The target was a YgjP-like metallopeptidase domain-containing protein from the Parcubacteria group, and the sequence used may represent a single domain. Its binding site was a largely helical surface with adjoining loops, and the binder was a nanobody (VHH). None of the designs was made or assayed; all structures and outcomes were computed.

Target sequence: MNMKRRKRFCNSYKELAINFADNRIKYFNSFYNFKINRIAIKNTSTRWGSCSSKKNLNFNYKIIFLKPKLADYLIVHELCHLGELNHSKRFWALVKQTIPDYGIINKELRRIPVKNV

Starting nanobody: EVQLVESGGGLVQPGGSLTLSCAASGFTVSDAIEAWYRQAPGKKRELVAGITPAGTTFYMDSVKGRFTISRDNAKNSVYLQMNSLRAEDTAVYYCAALRLGPKLRMYWGQGTLVTVSS

Folding the sequences together gives this model.
Amino acid sequence: MNMKRRKRFCNSYKELAINFADNRIKYFNSFYNFKINRIAIKNTSTRWGSCSSKKNLNFNYKIIFLKPKLADYLIVHELCHLGELNHSKRFWALVKQTIPDYGIINKELRRIPVKNV
Amino acid sequence: EVQLVESGGGLVQPGGSLTLSCAASGFTVSDAIEAWYRQAPGKKRELVAGITPAGTTFYMDSVKGRFTISRDNAKNSVYLQMNSLRAEDTAVYYCAALRLGPKLRMYWGQGTLVTVSS
Repeated sequence: MNMKRRKRFCNSYKELAINFADNRIKYFNSFYNFKINRIAIKNTSTRWGSCSSKKNLNFNYKIIFLKPKLADYLIVHELCHLGELNHSKRFWALVKQTIPDYGIINKELRRIPVKNV
Repeated sequence: EVQLVESGGGLVQPGGSLTLSCAASGFTVSDAIEAWYRQAPGKKRELVAGITPAGTTFYMDSVKGRFTISRDNAKNSVYLQMNSLRAEDTAVYYCAALRLGPKLRMYWGQGTLVTVSS
């Protein structure tokens, strides 16, 4: 049995999720023009996404199952961390540029834990 | 049980068009991610296009503007409209579905051959 081939087959969902995320990031980043080092797909039970100080964006593969407004908000949220790492007033001003109703969307997301999707 | 059955492959000249169909059974297509993959001789299987439960579509760069994925919920089917076909599009095309569940699983059809040749 080929362990490398089996792993690649089992991880095909990452290809689906990365292509979805890349499409949405390209769209939204046309408004922000942030530099992105790497985009990666994760399969965790607790987090929708993250952004590192090295400009690495991470997204849970389950974003592809969310309603478009929720998925787009998650994309924009992590993208805006490239401009502001903290959830400061400046961070939310960045988010508001493309997601003006982020407060309502954030509320809805809090009722949808990753493990429940 | 889950089944995906492709049809519509064949021989077509460069610049031509083809529509691939994928009939799904054992699950509702609007509850899953559906995708078309392709595998050319001697190459790895690669994602061509995908569609989310919400209907959001995404494509590999080389097919953008030429291929269109769509879904018909009433027929529980997924389609790939392929226009402006090129020799490099020659491959076996596979319908695939990703369903949420306790185990993350991709389901695959049997494949349909598309040959683009003069």

Residues were numbered sequentially along each chain, without an antibody numbering scheme. In the starting model, the nanobody's three CDR loops and part of its framework covered two helical stretches of the target, one bearing Y13, E15, L16, N19 and F20, the other Y61, I64, F65 and P68. Each trial edited the best design so far, the incumbent, and was compared with it.

In trial 1, D31F/F58L was predicted to be a large setback. Binder D31 in CDR1 had only grazed target F65, whereas F58 in CDR2 had rested against target L16, N19 and F20. The variant could not be placed reliably on the target. Loss of the aromatic ring at position 58 was a plausible cause, but the two edits were not separated.

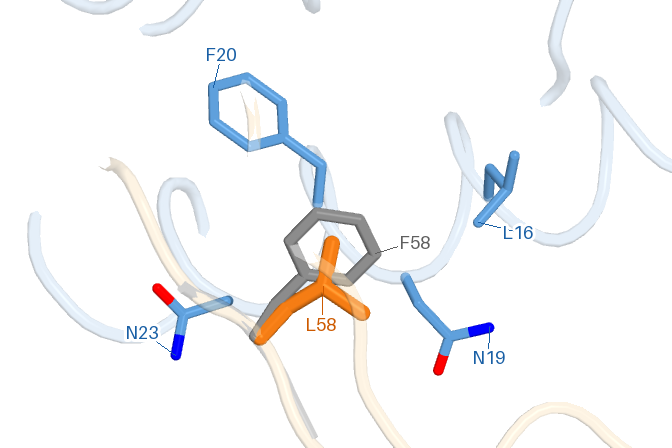
F58L is overlaid on the earlier design's pose, with the old side chain gray, the new one orange and target L16, N19, F20 and N23 blue. Dashes in these pictures mark polar contacts in a single prediction; the text follows the consensus of the predictions, so the two can differ.

In trial 2, P53M/L98Y gave a binder expected to be far looser than the incumbent. Binder P53 had contacted target F65, and L98 in CDR3 had sat among target Y13, L16 and F65. No dependable binding geometry emerged. Either larger side chain could have crowded this hydrophobic patch.

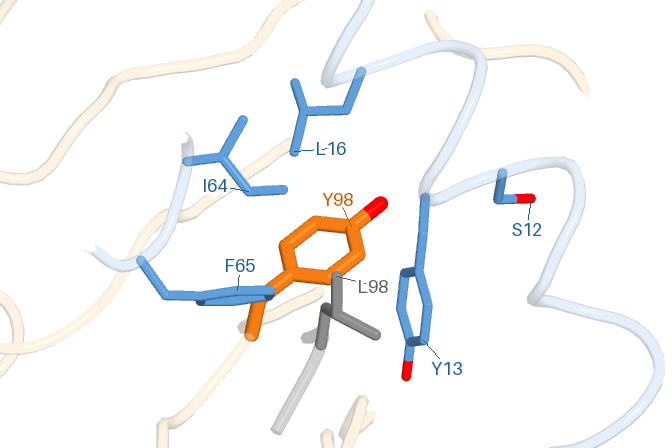
L98Y is shown with target S12, Y13, L16, I64 and F65.

Taken on its own, A54G in trial 3 appeared to favor predicted binding, and it was carried forward. The CDR2 alanine had leaned on target P68, which glycine scarcely reached. The reduced contact did not explain the gain, although glycine may have let the loop adopt a more comfortable backbone conformation.

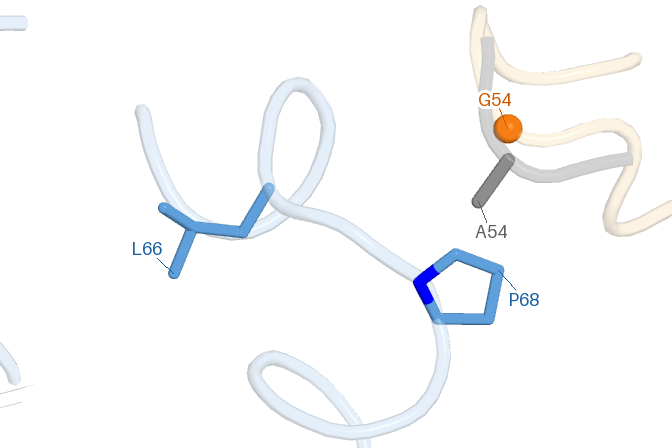
A54G is shown beside target L66 and P68.

In trial 4, L104Y was computed to be a major setback. The CDR3 leucine had lain against target Y13 and Y61, and with tyrosine the model found no convincing complex. The space beside these two target rings probably could not accommodate a longer, rigid side chain with a polar tip.

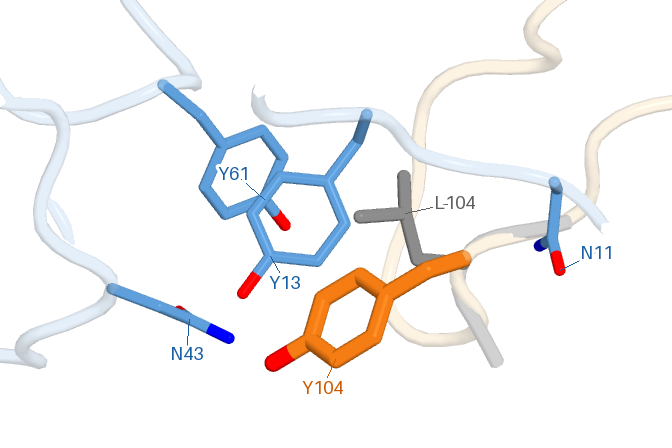
L104Y is overlaid on the earlier design's pose near target N11, Y13, N43 and Y61.

In trial 5, L104V left predicted binding on par with the incumbent, which was retained. Valine kept the leucine's contacts with target Y13 and Y61, suggesting that a smaller aliphatic group was sufficient there.

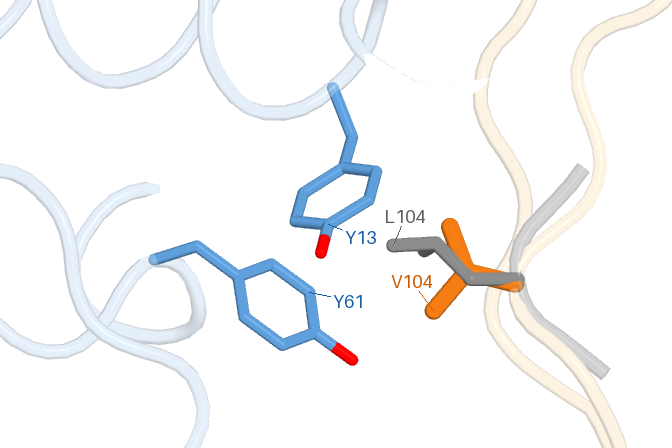
L104V is shown with target Y13 and Y61.

Taken together, T56D/M106N in trial 6 appeared to disfavor modelled binding strongly. Binder T56 in CDR2 had touched target F20, and M106 in CDR3 had touched target L16; the variant's placement was uncertain. Both edits put more polar groups against hydrophobic residues, where shedding water is costly, so either could have been responsible.

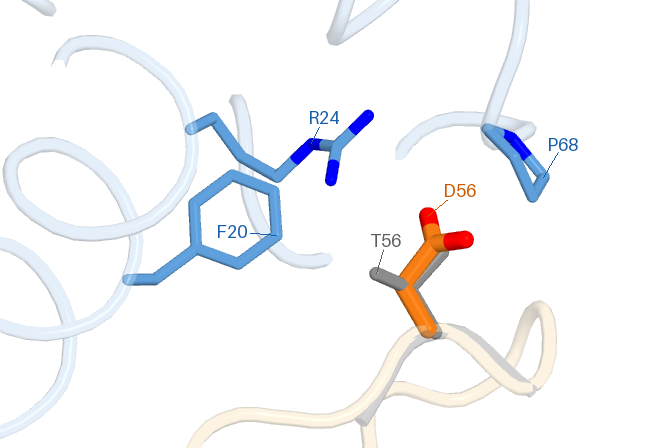
T56D is overlaid on the earlier design's pose near target F20, R24 and P68.

In trial 7, I33V was predicted to be an improvement and joined A54G in the incumbent. At this CDR1 position, valine met the same target residues as isoleucine: L16, I64 and F65. The contacts therefore offered no direct explanation, though a side chain shorter by one carbon may have fitted the patch more easily.

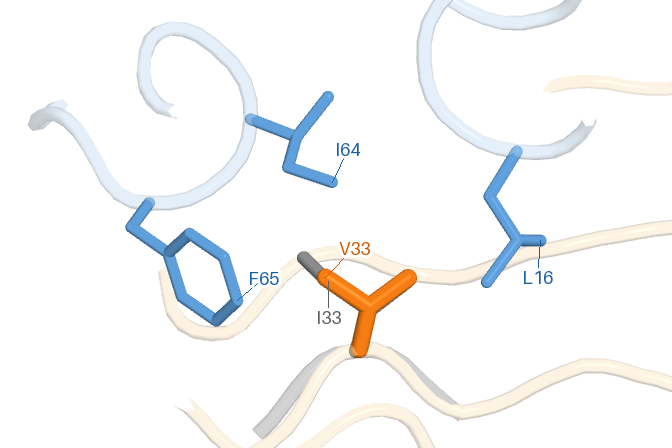
I33V is shown against target L16, I64 and F65.

In trial 8, P53I/G54S produced a binder computed to be much looser than the incumbent. Isoleucine preserved the proline's contact with target F65, and serine pressed on target P68, which glycine had only skimmed. Elsewhere, binder Y37 lost its contact with target E15, and binder L100 lost its contact with target K62. These distant losses suggested that the CDR2 pair had shifted the seating of the nanobody.

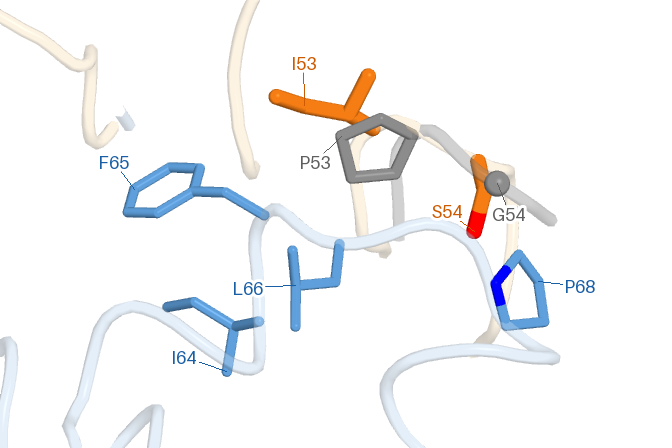
P53I/G54S is shown with target I64, F65, L66 and P68.

By itself, V33W in trial 9 appeared to weaken predicted binding severely. Valine had nestled against target L16, I64 and F65, whereas the tryptophan variant had no credible docked arrangement. Together with the preference for valine over isoleucine, this pointed to limited room at binder position 33.

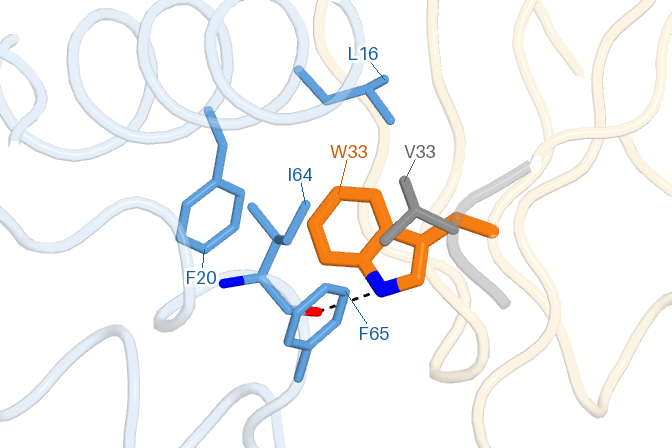
V33W is shown with target L16, F20, I64 and F65.

In trial 10, G54Y was likely a wash according to the prediction, so glycine stayed. Tyrosine spread across target F65, L66, K67 and P68, where glycine had merely brushed P68. The broader contact brought no net benefit, perhaps because it was offset by lost backbone freedom.

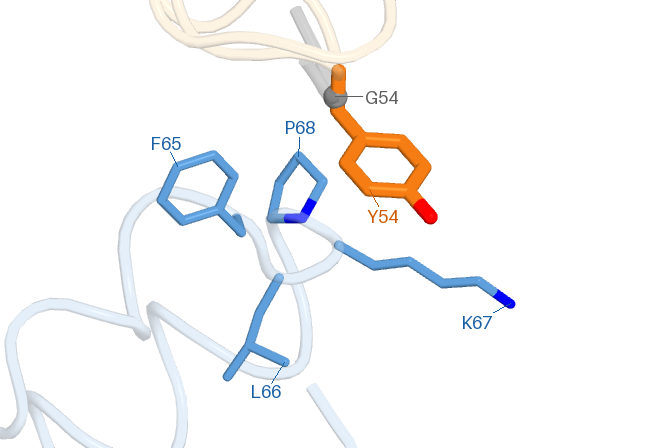
G54Y is shown alongside target F65, L66, K67 and P68.

In trial 11, P53V/G101D gave a binder predicted to be tighter than the incumbent, and both edits were adopted. Binder V53 kept the contact with target F65 and added a backbone-to-backbone hydrogen bond with target I64. Binder position 101 in CDR3 made no persistent target contact before or after, and binder V33 lost its contact with target L16. Unlike proline, valine has a backbone NH to donate, which made the new bond an attractive explanation, but a contribution from G101D could not be excluded.

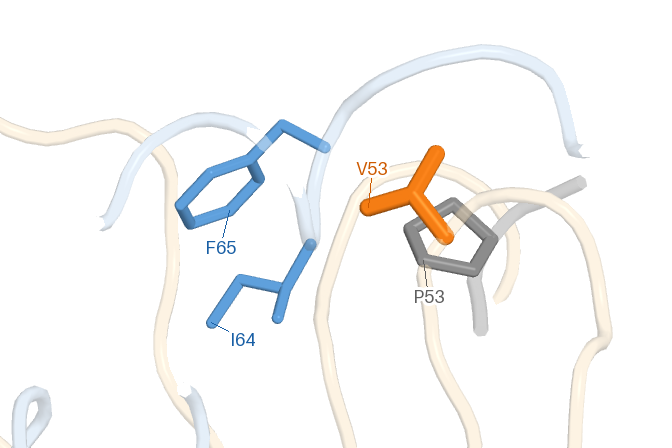
P53V is shown with target I64 and F65.

As a pair, T56I/P102G in trial 12 appeared neutral for computed binding and was not kept. Binder I56 retained the threonine's contact with target F20 and also reached target P68. Neither proline nor glycine at CDR3 position 102 engaged the target consistently.

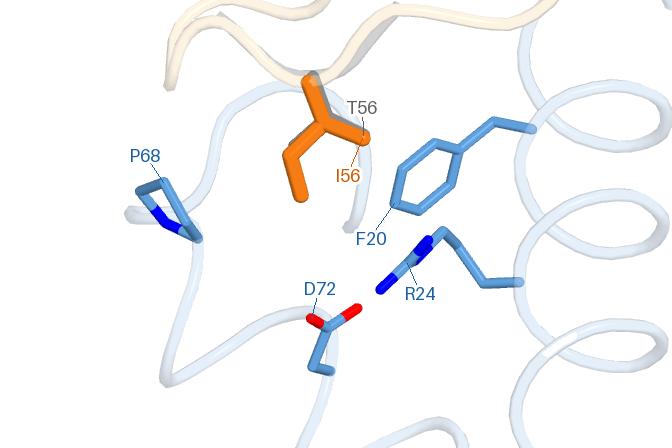
T56I is shown near target F20, R24, P68 and D72.

In trial 13, F58N was predicted to be a severe setback. In the incumbent, binder F58 spanned target L16, N19, F20 and N23, while asparagine reached only F20 and N23. The small polar amide apparently could not replace a broad nonpolar ring on this helix, a reading consistent with the result for D31F/F58L.

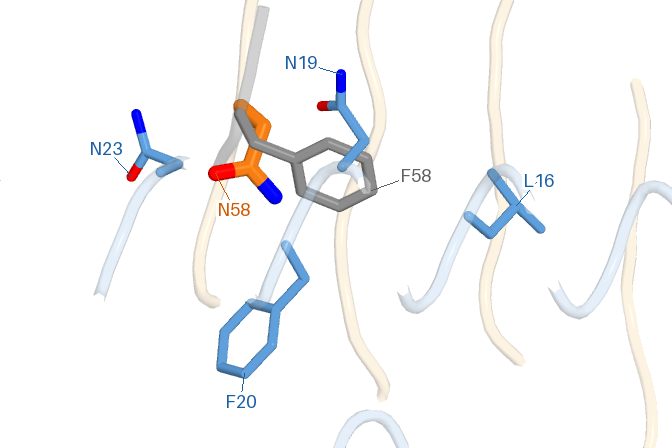
F58N is shown against target L16, N19, F20 and N23.

In trial 14, L100E yielded a binder expected to be looser than the incumbent. The CDR3 leucine had contacted target F65 and V117. Glutamate gave up both and instead lay against target Y61, forming a hydrogen bond to it. That bond seemingly did not repay the lost hydrophobic contact and the cost of bringing a charge into the interface.

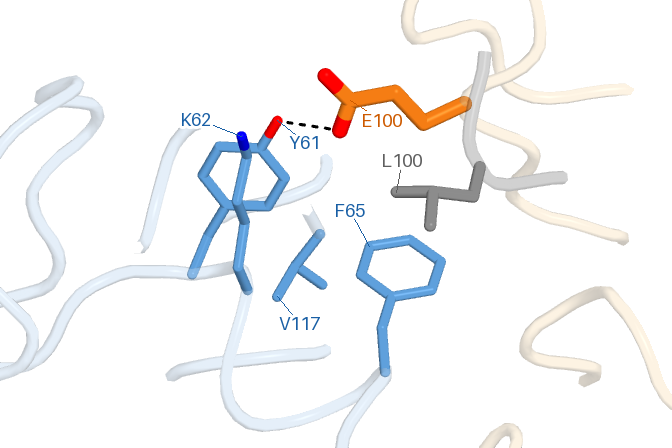
L100E is shown with target Y61, K62, F65 and V117.

Taken alone, L104I in trial 15 appeared to leave predicted binding about the same, and leucine was retained. Isoleucine likewise rested on target Y13 and Y61, and binder L100 gained a contact with target Y61 without evident benefit. As with valine, the exact aliphatic shape seemed to matter little.

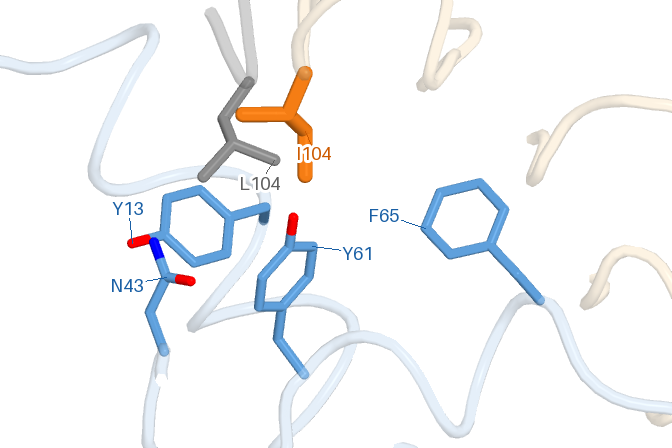
L104I is shown with target Y13, N43, Y61 and F65.

In trial 16, G54I was computed to be a large setback. Glycine had made only glancing contact with target L66 and P68, and the isoleucine variant could not be positioned with confidence. Size alone was an unlikely cause, since tyrosine had been tolerated. Branching next to the backbone may have strained the loop, although the tyrosine had been tried beside binder P53 and the isoleucine beside V53.

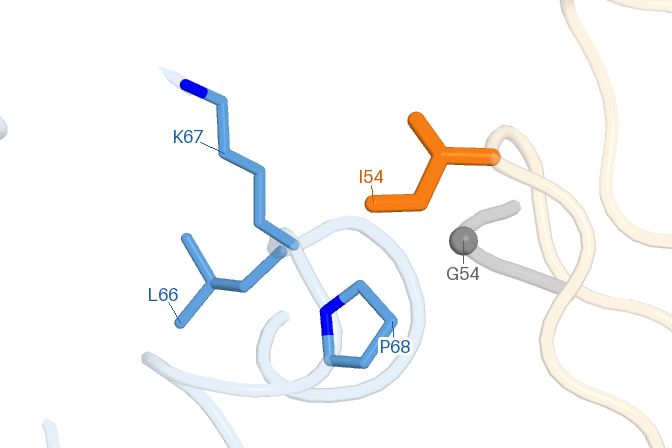
G54I is shown beside target L66, K67 and P68.

In trial 17, L104G gave a binder modelled as looser than the incumbent. Glycine lost the leucine's contact with target Y61 and hardly reached target Y13. Removing the side chain presumably left these rings without a nonpolar partner and may also have made CDR3 more mobile.

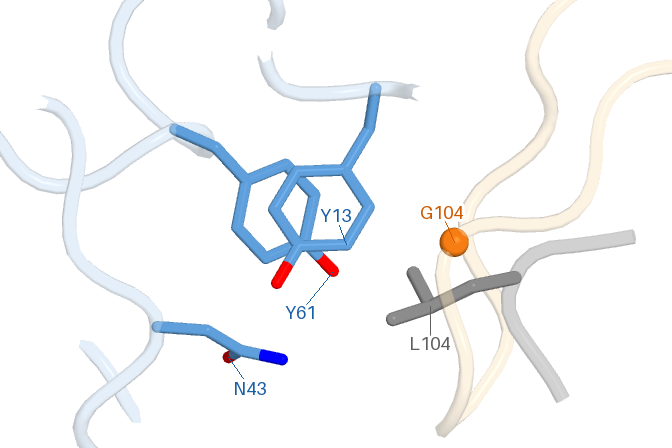
L104G is shown with target Y13, N43 and Y61.

On its own, T56I in trial 18 appeared neutral for predicted binding, and the incumbent stood. Isoleucine again added target P68 to the existing contact with target F20. The agreement with trial 12 suggested that neither this extra contact nor P102G had much effect.

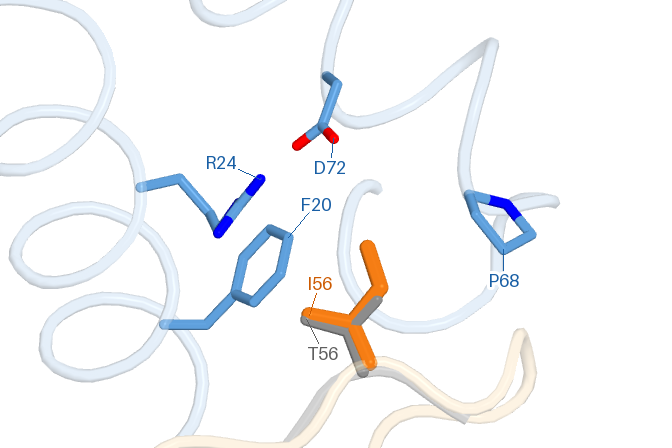
T56I is shown with target F20, R24, P68 and D72.

The best design overall was the one established in trial 11, carrying I33V/P53V/A54G/G101D. Its predicted binding was far better than that of the starting nanobody, and its interface was modelled with confidence.

Final nanobody: EVQLVESGGGLVQPGGSLTLSCAASGFTVSDAVEAWYRQAPGKKRELVAGITVGGTTFYMDSVKGRFTISRDNAKNSVYLQMNSLRAEDTAVYYCAALRLDPKLRMYWGQGTLVTVSS

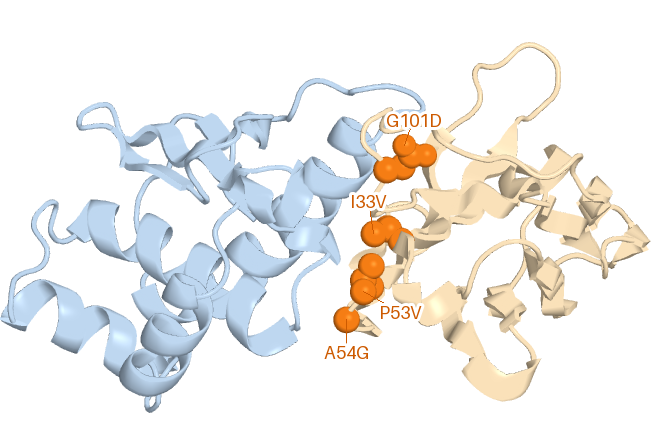
The final complex is shown with the target pale blue, the binder pale orange and the side chains that differ from the start as orange spheres.

Overall, the predictions favored a binder that covered the target's hydrophobic helical faces with closely fitted, mostly nonpolar side chains. On the binder, this meant an aromatic F58 across target L16, N19, F20 and N23, a compact V33 against target I64 and F65, and a hydrophobic L100 against target F65 and V117. Leucine, isoleucine or valine served at binder position 104, beside target Y13 and Y61. Binder L98 and M106 also lay in the interface but were never edited alone, and the contacts of framework Y37, L47, M60 and W108, including a hydrogen bond from Y37 to target E15, were not probed by edits at those positions.

In CDR2, the favored design combined V53, whose backbone bonded to target I64 and which arrived together with D101, with glycine at 54, where tyrosine had been comparable. Position 56 accepted threonine or isoleucine. The predictions argued against large aromatics at 33 and 104, isoleucine at 54, glycine at 104, and polar replacements such as asparagine at 58 or glutamate at 100. They rewarded suitable size and chemistry more consistently than added contact.